Side-chain swaps in a nanobody against a Panicum hallii protein

The target is a ubiquitin-like protease family profile domain-containing protein from Panicum hallii.

Target sequence: MEFSPKMVIAPVLIHWHWCMYVWDFGRNKIIVLDPMDMPLGEEYMATKHRHSVSIMRAAMQEAKQRYFPNTPANMETWGIEYLTVFEARQHYIRSVRHVLREIL

Starting nanobody, numbered sequentially like the target: QVQLQESGGGLVQAGGSLRLSCAASGTTYRIYIMGWYRQAPGKEREFVATIEIRGIALYADSVKGRFTISRDNAKNTVYLQMNSLKPEDTAVYYCAVVIRRGRWEAYWGQGTQVTVSS

In silico complex, binder last:
């Protein structure tokens, strides 16, 4: 399959717990999936992931420029969404079903 | 059922200090995250600080440098040392803990009042 991304998925180890970051090119969003997130709220999640998201955003922009230079995406402008596992399954099941099962 | 007992709240003058404590009981499971949230009248509950079982601490920007969170894993107790208190810190402070019992679950205390006078 030519890698013309609708989504790119990266597992990320945060404080020794696995999370998943999704670059959704259809919505220009970075989606953070952290299984420990649902009881603690968005400010906690933003604080927890701030540094890691910054690093991964820059890395993905570099990868896009190197491997897909003709794809028009500027990930520095992309917003961040924090989804529960349940919400992620509702929105992304067709695209990331296999990976979500392994993480969840 | 997990029970959380907060203590240490009260009235203090601006610039003063308080130390909050919260003891968790009613579970044999490890408590992975312990922390504090606060809610002022008419405002939404906000994150203050959390500490993970291995000691990794996170702080809201508004309290960083003034508040220190710590935990005693043997007692399942979390502490919040609050220094250089400001009237803006006035709120009900809620203890929170996260355990894993098949899934990640959070439990909340009843809250303790902190009032900082000018």
């Amino acid at each position: 399959m030519e890698f013309s991304p609708k989504m790119v998925i990266a597992p990320v180890l945060i404080h020794w717990h696995w999370c998943m970051y999704v670059w959704d090119f259809g919505r220009n969003k970075i989606i953070v999936l952290d299984p420990m997130d649902m009881p603690l709220g968005e400010e906690y999640m933003a604080t927890k992931h701030r540094h890691s998201v910054s690093i991964m955003r820059a890395a993905m922009q570099e990868a896009k420029q190197r491997y897909f230079p003709n794809t028009p995406a500027n990930m520095e402008t992309w917003g961040i969404e924090y989804l529960t596992v349940f919400e992620a399954r509702q929105h992304y099941i067709r695209s990331v079903r296999h990976v979500l099962r392994e993480i969840l | 059922q997990v029970q959380l007992q907060e203590s240490g709240g009260g009235l203090v003058q601006a610039g003063g200090s308080l130390r909050l404590s919260c003891a968790a009981s009613g579970t044999t499971y490890r408590i992975y995250i312990m922390g504090w949230y606060r809610q002022a009248p008419g405002k939404e509950r906000e994150f203050v600080a959390t500490i993970e079982i291995r000691g990794i601490a996170l702080y809201a920007d508004s309290v960083k440098g003034r508040f220190t969170i710590s935990r005693d894993n043997a007692k399942n107790t979390v502490y919040l040392q609050m220094n250089s208190l400001k009237p803006e810190d006035t709120a009900v402070y809620y203890c929170a803990v996260v355990i894993r019992r098949g899934r990640w679950e959070a439990y909340w205390g009843q809250g303790t009042q902190v009032t900082v006078s000018s």

All structures here are computed, and every statement about binding is a prediction drawn from a modeled interface rather than a measurement.

The first variant changes the nanobody's arginine 54 to asparagine, isoleucine 56 to valine and leucine 58 to arginine in the CDR2 loop, and alanine 106 to phenylalanine in CDR3. On the target, Arg54 touches Trp16, Ile56 touches His15, Leu58 lies against His15, Tyr44, Thr47 and Lys48, and Ala106 meets Pro39. The set is expected to reduce affinity greatly and is dropped. No reliable pose emerges, though a positive charge near target Lys48 is one plausible liability.

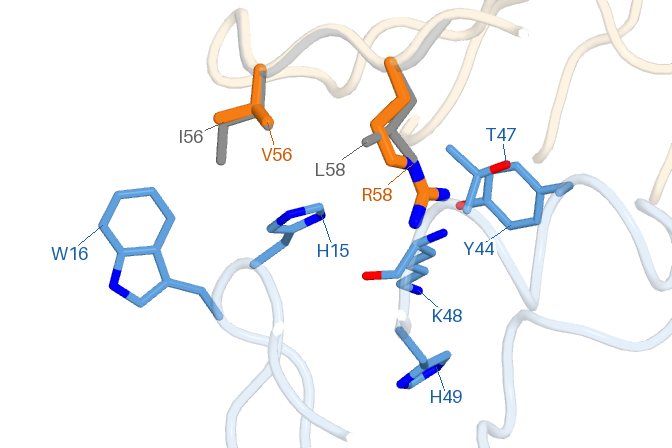
Leucine 58 to arginine and isoleucine 56 to valine, overlaid on the parent's pose near target His15, Tyr44 and Lys48, with old side chains gray, new ones orange and target residues blue. These views use one predicted model apiece and draw its polar contacts as dashes; only those that persist from model to model count as bonds in the text.

Isoleucine 33 to leucine, in CDR1, comes with glutamate 52 to serine, in CDR2. Ile33 rests on target Met36 and Leu40, while Glu52 hydrogen-bonds to target His15. Predicted affinity is about the same, and the parent sequence stays. Leu33 trades target Leu40 for Tyr44 and Ser52 makes no lasting contact, so the hydrogen bond appears dispensable here.

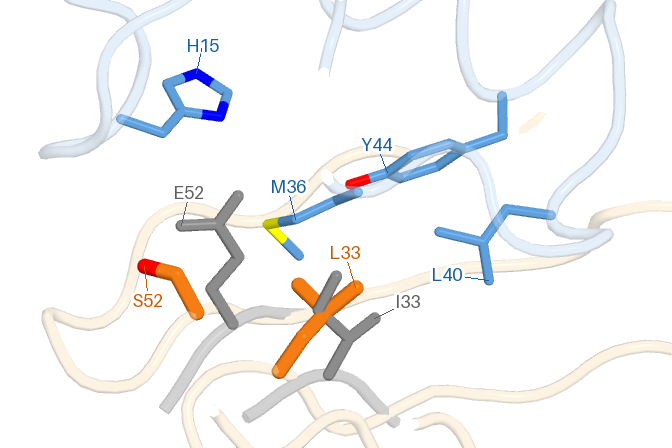
Isoleucine 33 to leucine and glutamate 52 to serine, with target His15, Met36, Leu40 and Tyr44.

Arginine 54 to alanine and leucine 58 to valine shorten the side chains facing target Trp16 and the patch from His15 to Lys48. This variant is expected to reduce affinity and is set aside. Ala54 leaves the interface, and Val58 keeps only target Tyr44 and Thr47, probably being too short to span the patch.

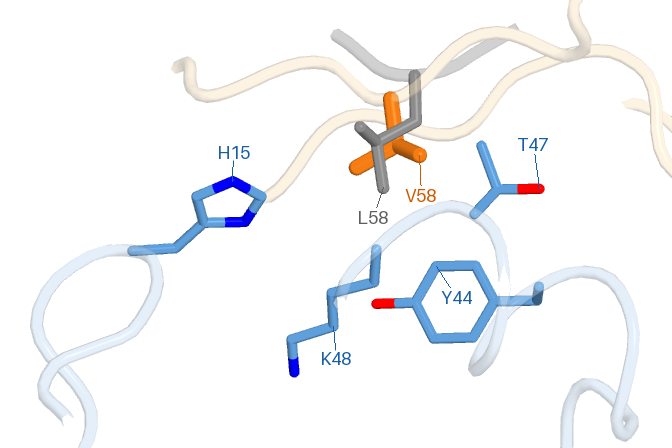
Leucine 58 to valine, with target His15, Tyr44, Thr47 and Lys48.

Threonine 50 to asparagine and glutamate 52 to leucine alter CDR2 residues that touch target Tyr44 and His15, respectively. A large reduction in affinity is expected, so neither is kept. The model finds no convincing pose, leaving no contacts to show which swap is responsible.

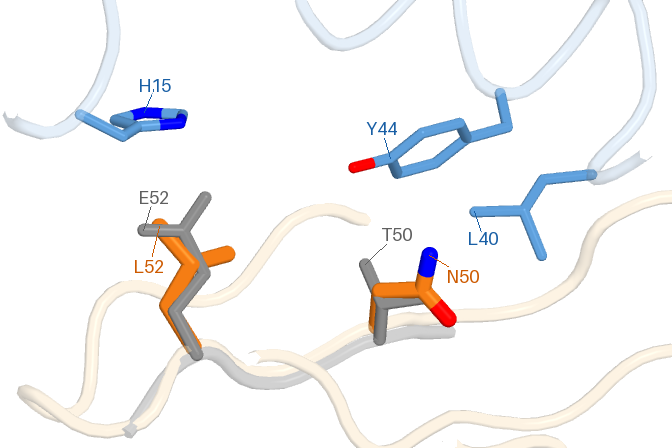
Glutamate 52 to leucine and threonine 50 to asparagine, with target His15, Leu40 and Tyr44.

Next come isoleucine 56 to phenylalanine, beside target His15, and alanine 106 to leucine, beside target Pro39. The pair is expected to enhance affinity, and both enter the parent sequence. Phe56 stays on His15, while Leu106 covers target Met38, Pro39 and Leu40, and the nanobody's Trp104 also reaches Met38. Fuller burial of this nonpolar loop may outweigh the loss of Glu52's hydrogen bond, although neither swap is tested alone.

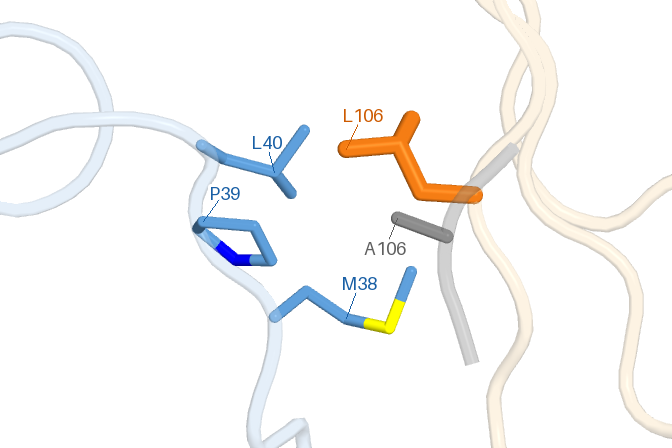
Alanine 106 to leucine, with target Met38, Pro39 and Leu40.

Glutamate 52 to leucine is now paired with leucine 106 to tyrosine. Glu52 only grazes target His15 and Trp16, whereas Leu106 lies along the target's Met38 to Leu40. Affinity is expected to fall sharply, and the variant is discarded. No credible pose forms. An aromatic ring may be too bulky at 106, but Leu52 has already appeared in a similar loss.

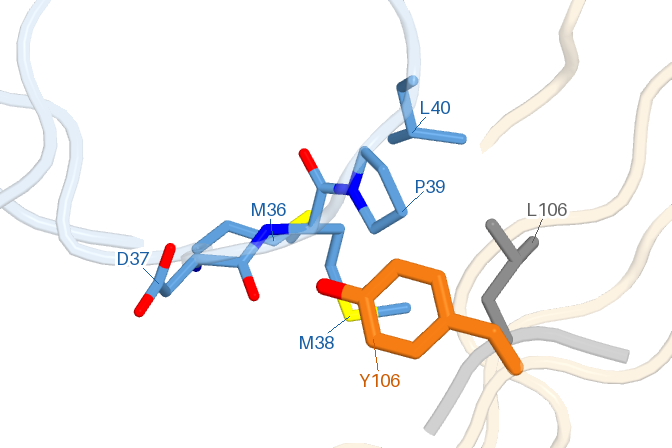
Leucine 106 to tyrosine, overlaid on the parent's pose beside target Met38, Pro39 and Leu40.

Threonine 50 to aspartate and arginine 54 to lysine replace the partners of target Tyr44 and Trp16. These swaps are expected to reduce affinity greatly and are not retained. Asp50 still meets Tyr44, but Lys54 loses Trp16, and packing on target Pro39, Leu40 and Thr47 thins elsewhere. The cost of shielding a carboxylate from water against an aromatic ring is a possible cause.

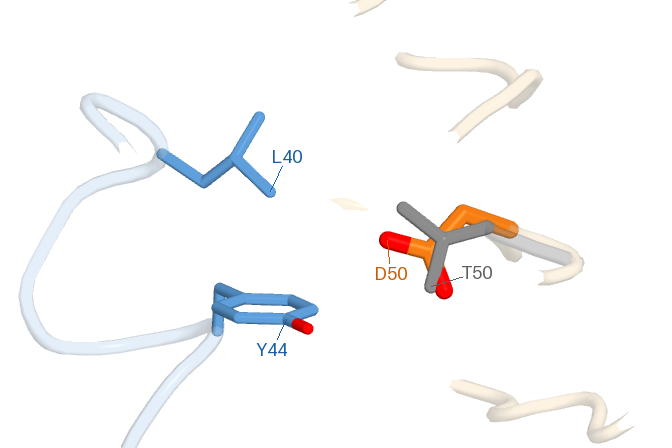
Threonine 50 to aspartate, with target Leu40 and Tyr44.

In CDR2, glutamate 52 to aspartate accompanies isoleucine 53 to arginine. Glu52 brushes target His15 and Trp16, and Ile53 leans on Trp16. Little change in affinity is expected, so the parent sequence stands. Asp52 skims His15, Arg53 has no stable partner, and the nanobody's Trp104 gains a hydrogen bond to the backbone of target Pro35. Both edited positions seem peripheral.

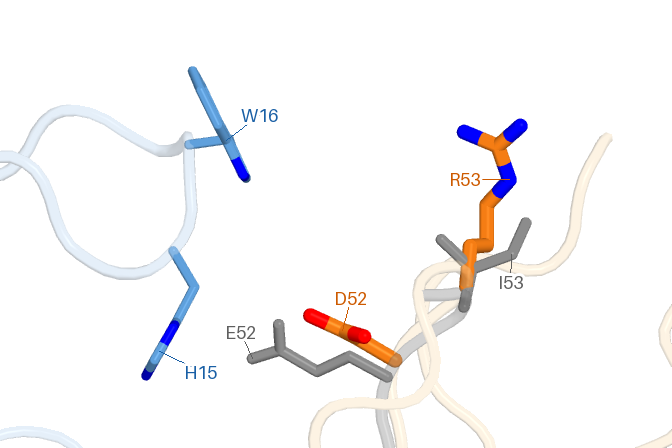
Glutamate 52 to aspartate and isoleucine 53 to arginine, with target His15 and Trp16.

Arginine 54 to glycine removes a side chain from target Trp16, and phenylalanine 56 to isoleucine restores the original neighbor of target His15. The variant is expected to leave affinity essentially unchanged and is not adopted. Gly54 hardly reaches Trp16, Ile56 holds His15, and Glu52 recovers its hydrogen bond. This hints that Leu106 mattered more than Phe56 in the earlier gain.

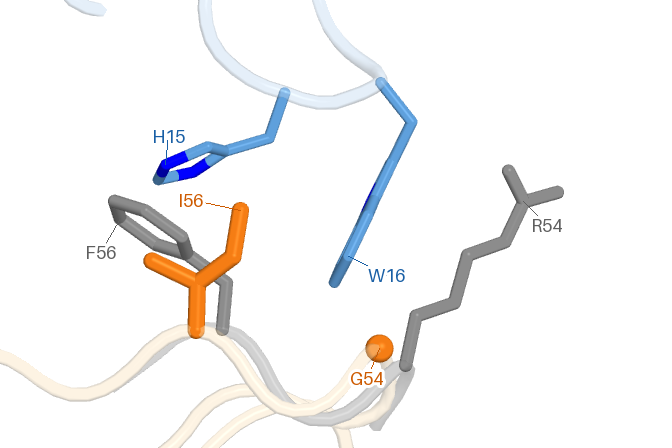
Phenylalanine 56 to isoleucine and arginine 54 to glycine, with target His15 and Trp16.

Another variant combines isoleucine 33 to serine, isoleucine 53 to arginine, tyrosine 59 to glutamine in CDR2 and valine 98 to arginine in CDR3. On the target, Ile33 touches Met36, Ile53 touches Trp16, Tyr59 grazes Thr47, and Val98 sits on Met38 and Leu40. A steep drop in affinity is expected, and all are rejected. The pose shifts, Arg98 forms a salt bridge with target Asp37, and Ser33 meets target Met38. The nanobody's framework Tyr37 moves its hydrogen bond from the backbone of target Leu40 to that of Pro39. The new ion pair apparently cannot repay the disturbed nonpolar packing.

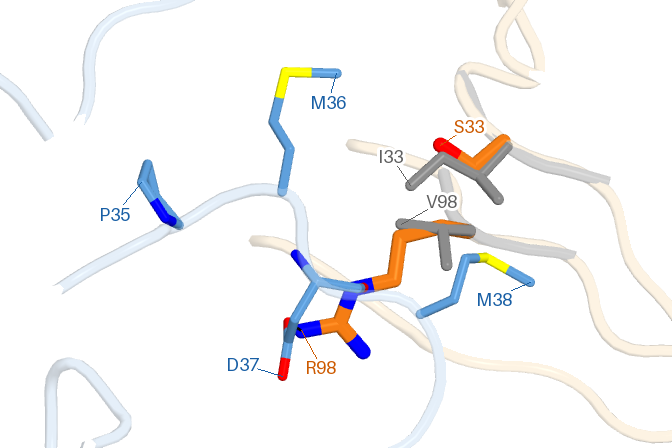
Valine 98 to arginine and isoleucine 33 to serine, with the parent overlaid on the new pose near target Met36, Asp37 and Met38.

Threonine 50 to isoleucine, glutamate 52 to histidine, isoleucine 53 to tryptophan and tyrosine 59 to threonine rework CDR2. Thr50 and Ile53 contact target Tyr44 and Trp16, while Glu52 and Tyr59 lie lightly against the target. Together the swaps are expected to reduce affinity, and none is kept. Ile50 remains on Tyr44 and Trp53 finds no steady partner, but these modest changes do not explain the loss.

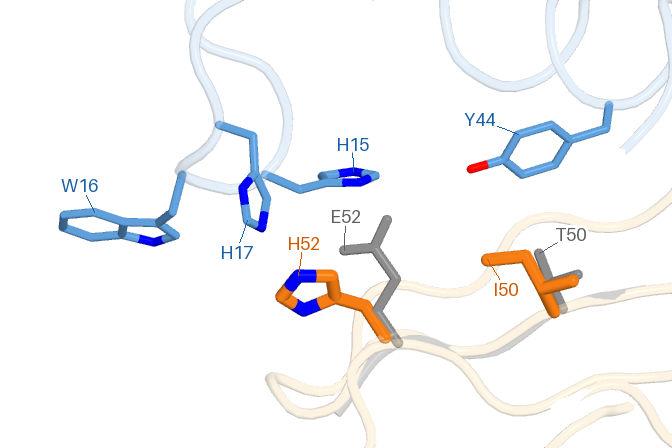
Glutamate 52 to histidine and threonine 50 to isoleucine, with target His15, Trp16 and Tyr44.

Arginine 54 to histidine and phenylalanine 56 to glycine again address the contacts with target Trp16 and His15. Expected affinity holds roughly level, and the parent sequence is retained. His54 keeps Trp16, and although Gly56 loses His15, the nanobody's Glu52 and Leu58 close onto it. Neighbors seem able to cover for one another here.

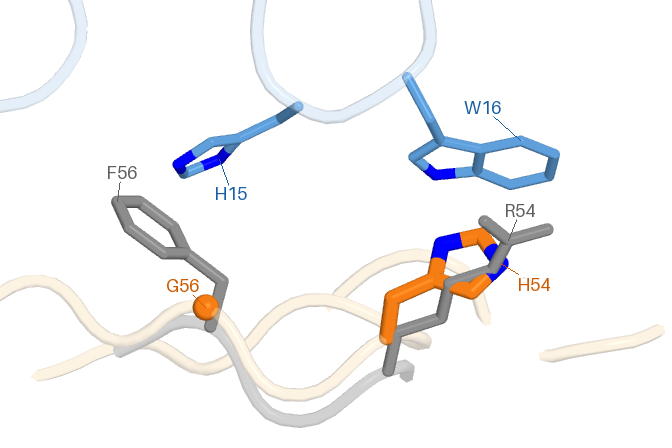
Arginine 54 to histidine and phenylalanine 56 to glycine, with target His15 and Trp16.

Glutamate 52 to valine and arginine 54 to methionine, by target His15 and Trp16, are joined by valine 98 to methionine and tryptophan 104 to phenylalanine. In CDR3, Val98 contacts target Met38 and Leu40, and Trp104 covers target Met36 and Met38. The combination is expected to reduce affinity severely and is abandoned. Without a dependable pose the cause is uncertain, but nonpolar character alone seems insufficient when shapes change.

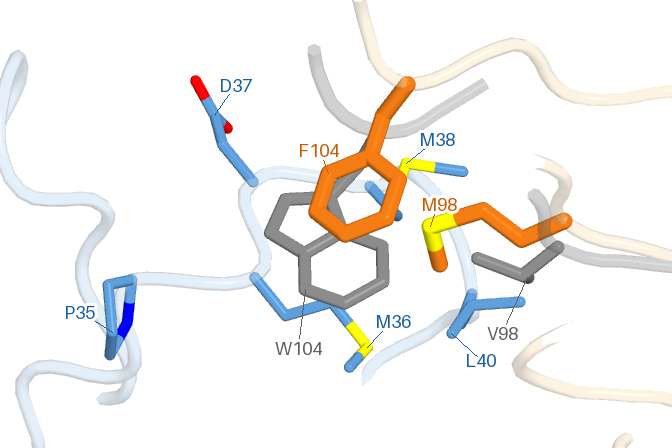
Tryptophan 104 to phenylalanine and valine 98 to methionine, overlaid on the parent's pose near target Met36, Met38 and Leu40.

Isoleucine 33 to leucine returns, now with isoleucine 99 to valine in CDR3. Ile33 rests on target Met36, and Ile99 has no regular contact. This variant is expected to enhance affinity and becomes the parent sequence. Leu33 turns to target Tyr44, the nanobody's Tyr32 settles on target His17 and Met36, and Val99 stays clear. A better-seated CDR1 is a plausible reason, though Leu33 brought no net gain alongside Ser52, so context may matter.

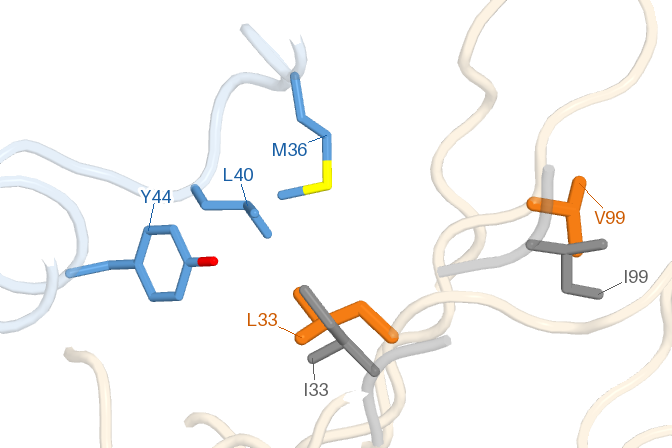
Isoleucine 33 to leucine and isoleucine 99 to valine, with target Met36, Leu40 and Tyr44.

Tyrosine 29 to glycine and tyrosine 32 to arginine in CDR1 come with isoleucine 53 to arginine and alanine 57 to proline in CDR2. Only Tyr32 now touches the target consistently, hydrogen-bonding to His17 and lying against it and Met36. Enhanced affinity is expected, and all four swaps are carried forward. Arg32 preserves that packing despite nearing the like charge of target Lys48, while the other three remain out of contact. Leu33, Phe56 and Leu58 pick up target Leu40, Trp16 and His15, respectively, which suggests an indirect benefit from reshaped loops.

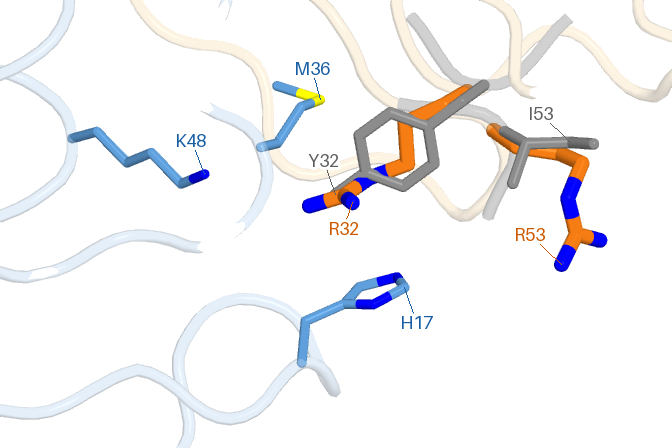
Tyrosine 32 to arginine and isoleucine 53 to arginine, with target His17, Met36 and Lys48.

Arginine 54 to serine is tried with leucine 58 to tyrosine. Arg54 lies on target Trp16, and Leu58 spans target His15, Tyr44, Thr47 and Lys48. The pair is expected to reduce affinity, leaving the parent sequence in place. Ser54 lets go of Trp16, and Tyr58 hydrogen-bonds to His15 but gives up Tyr44. CDR1 also loses contact with target Met36 and Leu40, so the added bond probably fails to offset lost packing.

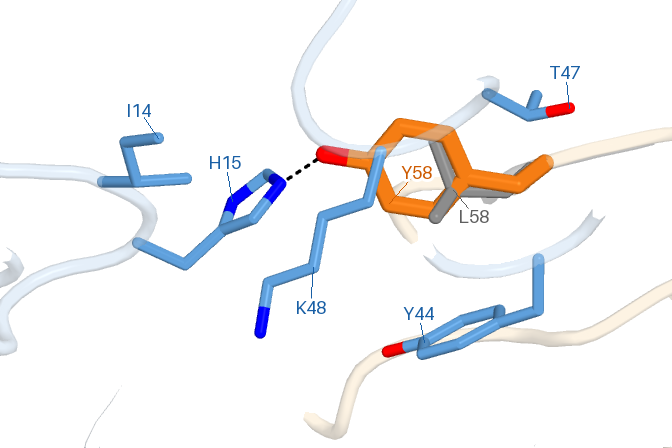
Leucine 58 to tyrosine, with target His15, Tyr44, Thr47 and Lys48.

Arginine 32 to histidine and leucine 58 to asparagine change the residue on target His17 and Met36 and the one spanning target His15, Tyr44, Thr47 and Lys48. Affinity is expected to decline, and the swaps are dropped. His32 keeps both contacts without the charge conflict, but Asn58 holds only Thr47 and Lys48. A polar amide likely replaces leucine poorly against the target's rings.

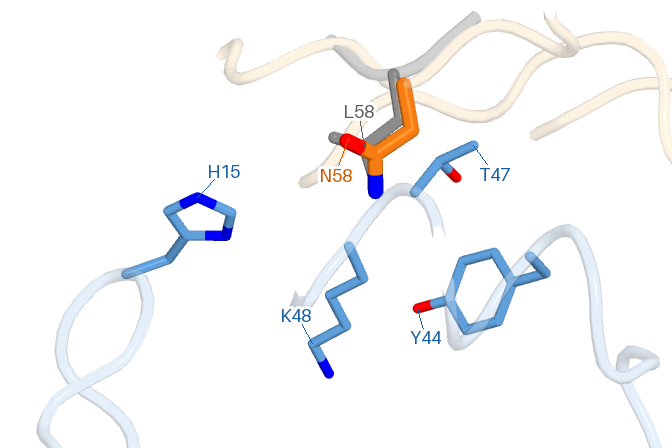
Leucine 58 to asparagine, with target His15, Tyr44, Thr47 and Lys48.

The best design therefore carries Gly29, Arg32, Leu33, Arg53, Phe56, Pro57, Val99 and Leu106. It has a confidently modeled interface and is expected to enhance affinity greatly over the start.

Final sequence: QVQLQESGGGLVQAGGSLRLSCAASGTTGRIRLMGWYRQAPGKEREFVATIERRGFPLYADSVKGRFTISRDNAKNTVYLQMNSLKPEDTAVYYCAVVVRRGRWELYWGQGTQVTVSS

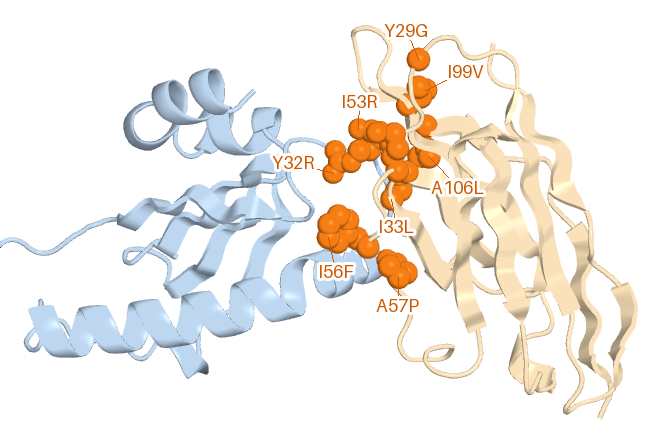
The final complex, with the target pale blue, the nanobody pale orange and side chains that differ from the start as orange spheres.

The predictions favor well-fitted nonpolar cover for the target's Met36 to Leu40 loop, supplied by Leu33, Val98, Trp104 and Leu106, with Tyr37 hydrogen-bonding to the backbone of target Leu40. Against the target helix bearing Tyr44, they favor a small, uncharged Thr50 and a Leu58 that bridges to target His15. Framework Phe47 packs on the same helix and Asp61 pairs with target Arg50, though neither was varied. Near target His15, Trp16 and His17 the choice seems freer, with long or aromatic side chains fitting at nanobody position 32, small polar or acidic ones at 52, and even glycine at 54 or 56.

Although these swaps were always tested in combination, the predictions argue against replacing the nanobody's Thr50 or Leu58, and against leucine or valine at 52, arginine or methionine at 98, and aromatic rings at 106. They favor preserving close packing over trading it for a new hydrogen bond or salt bridge.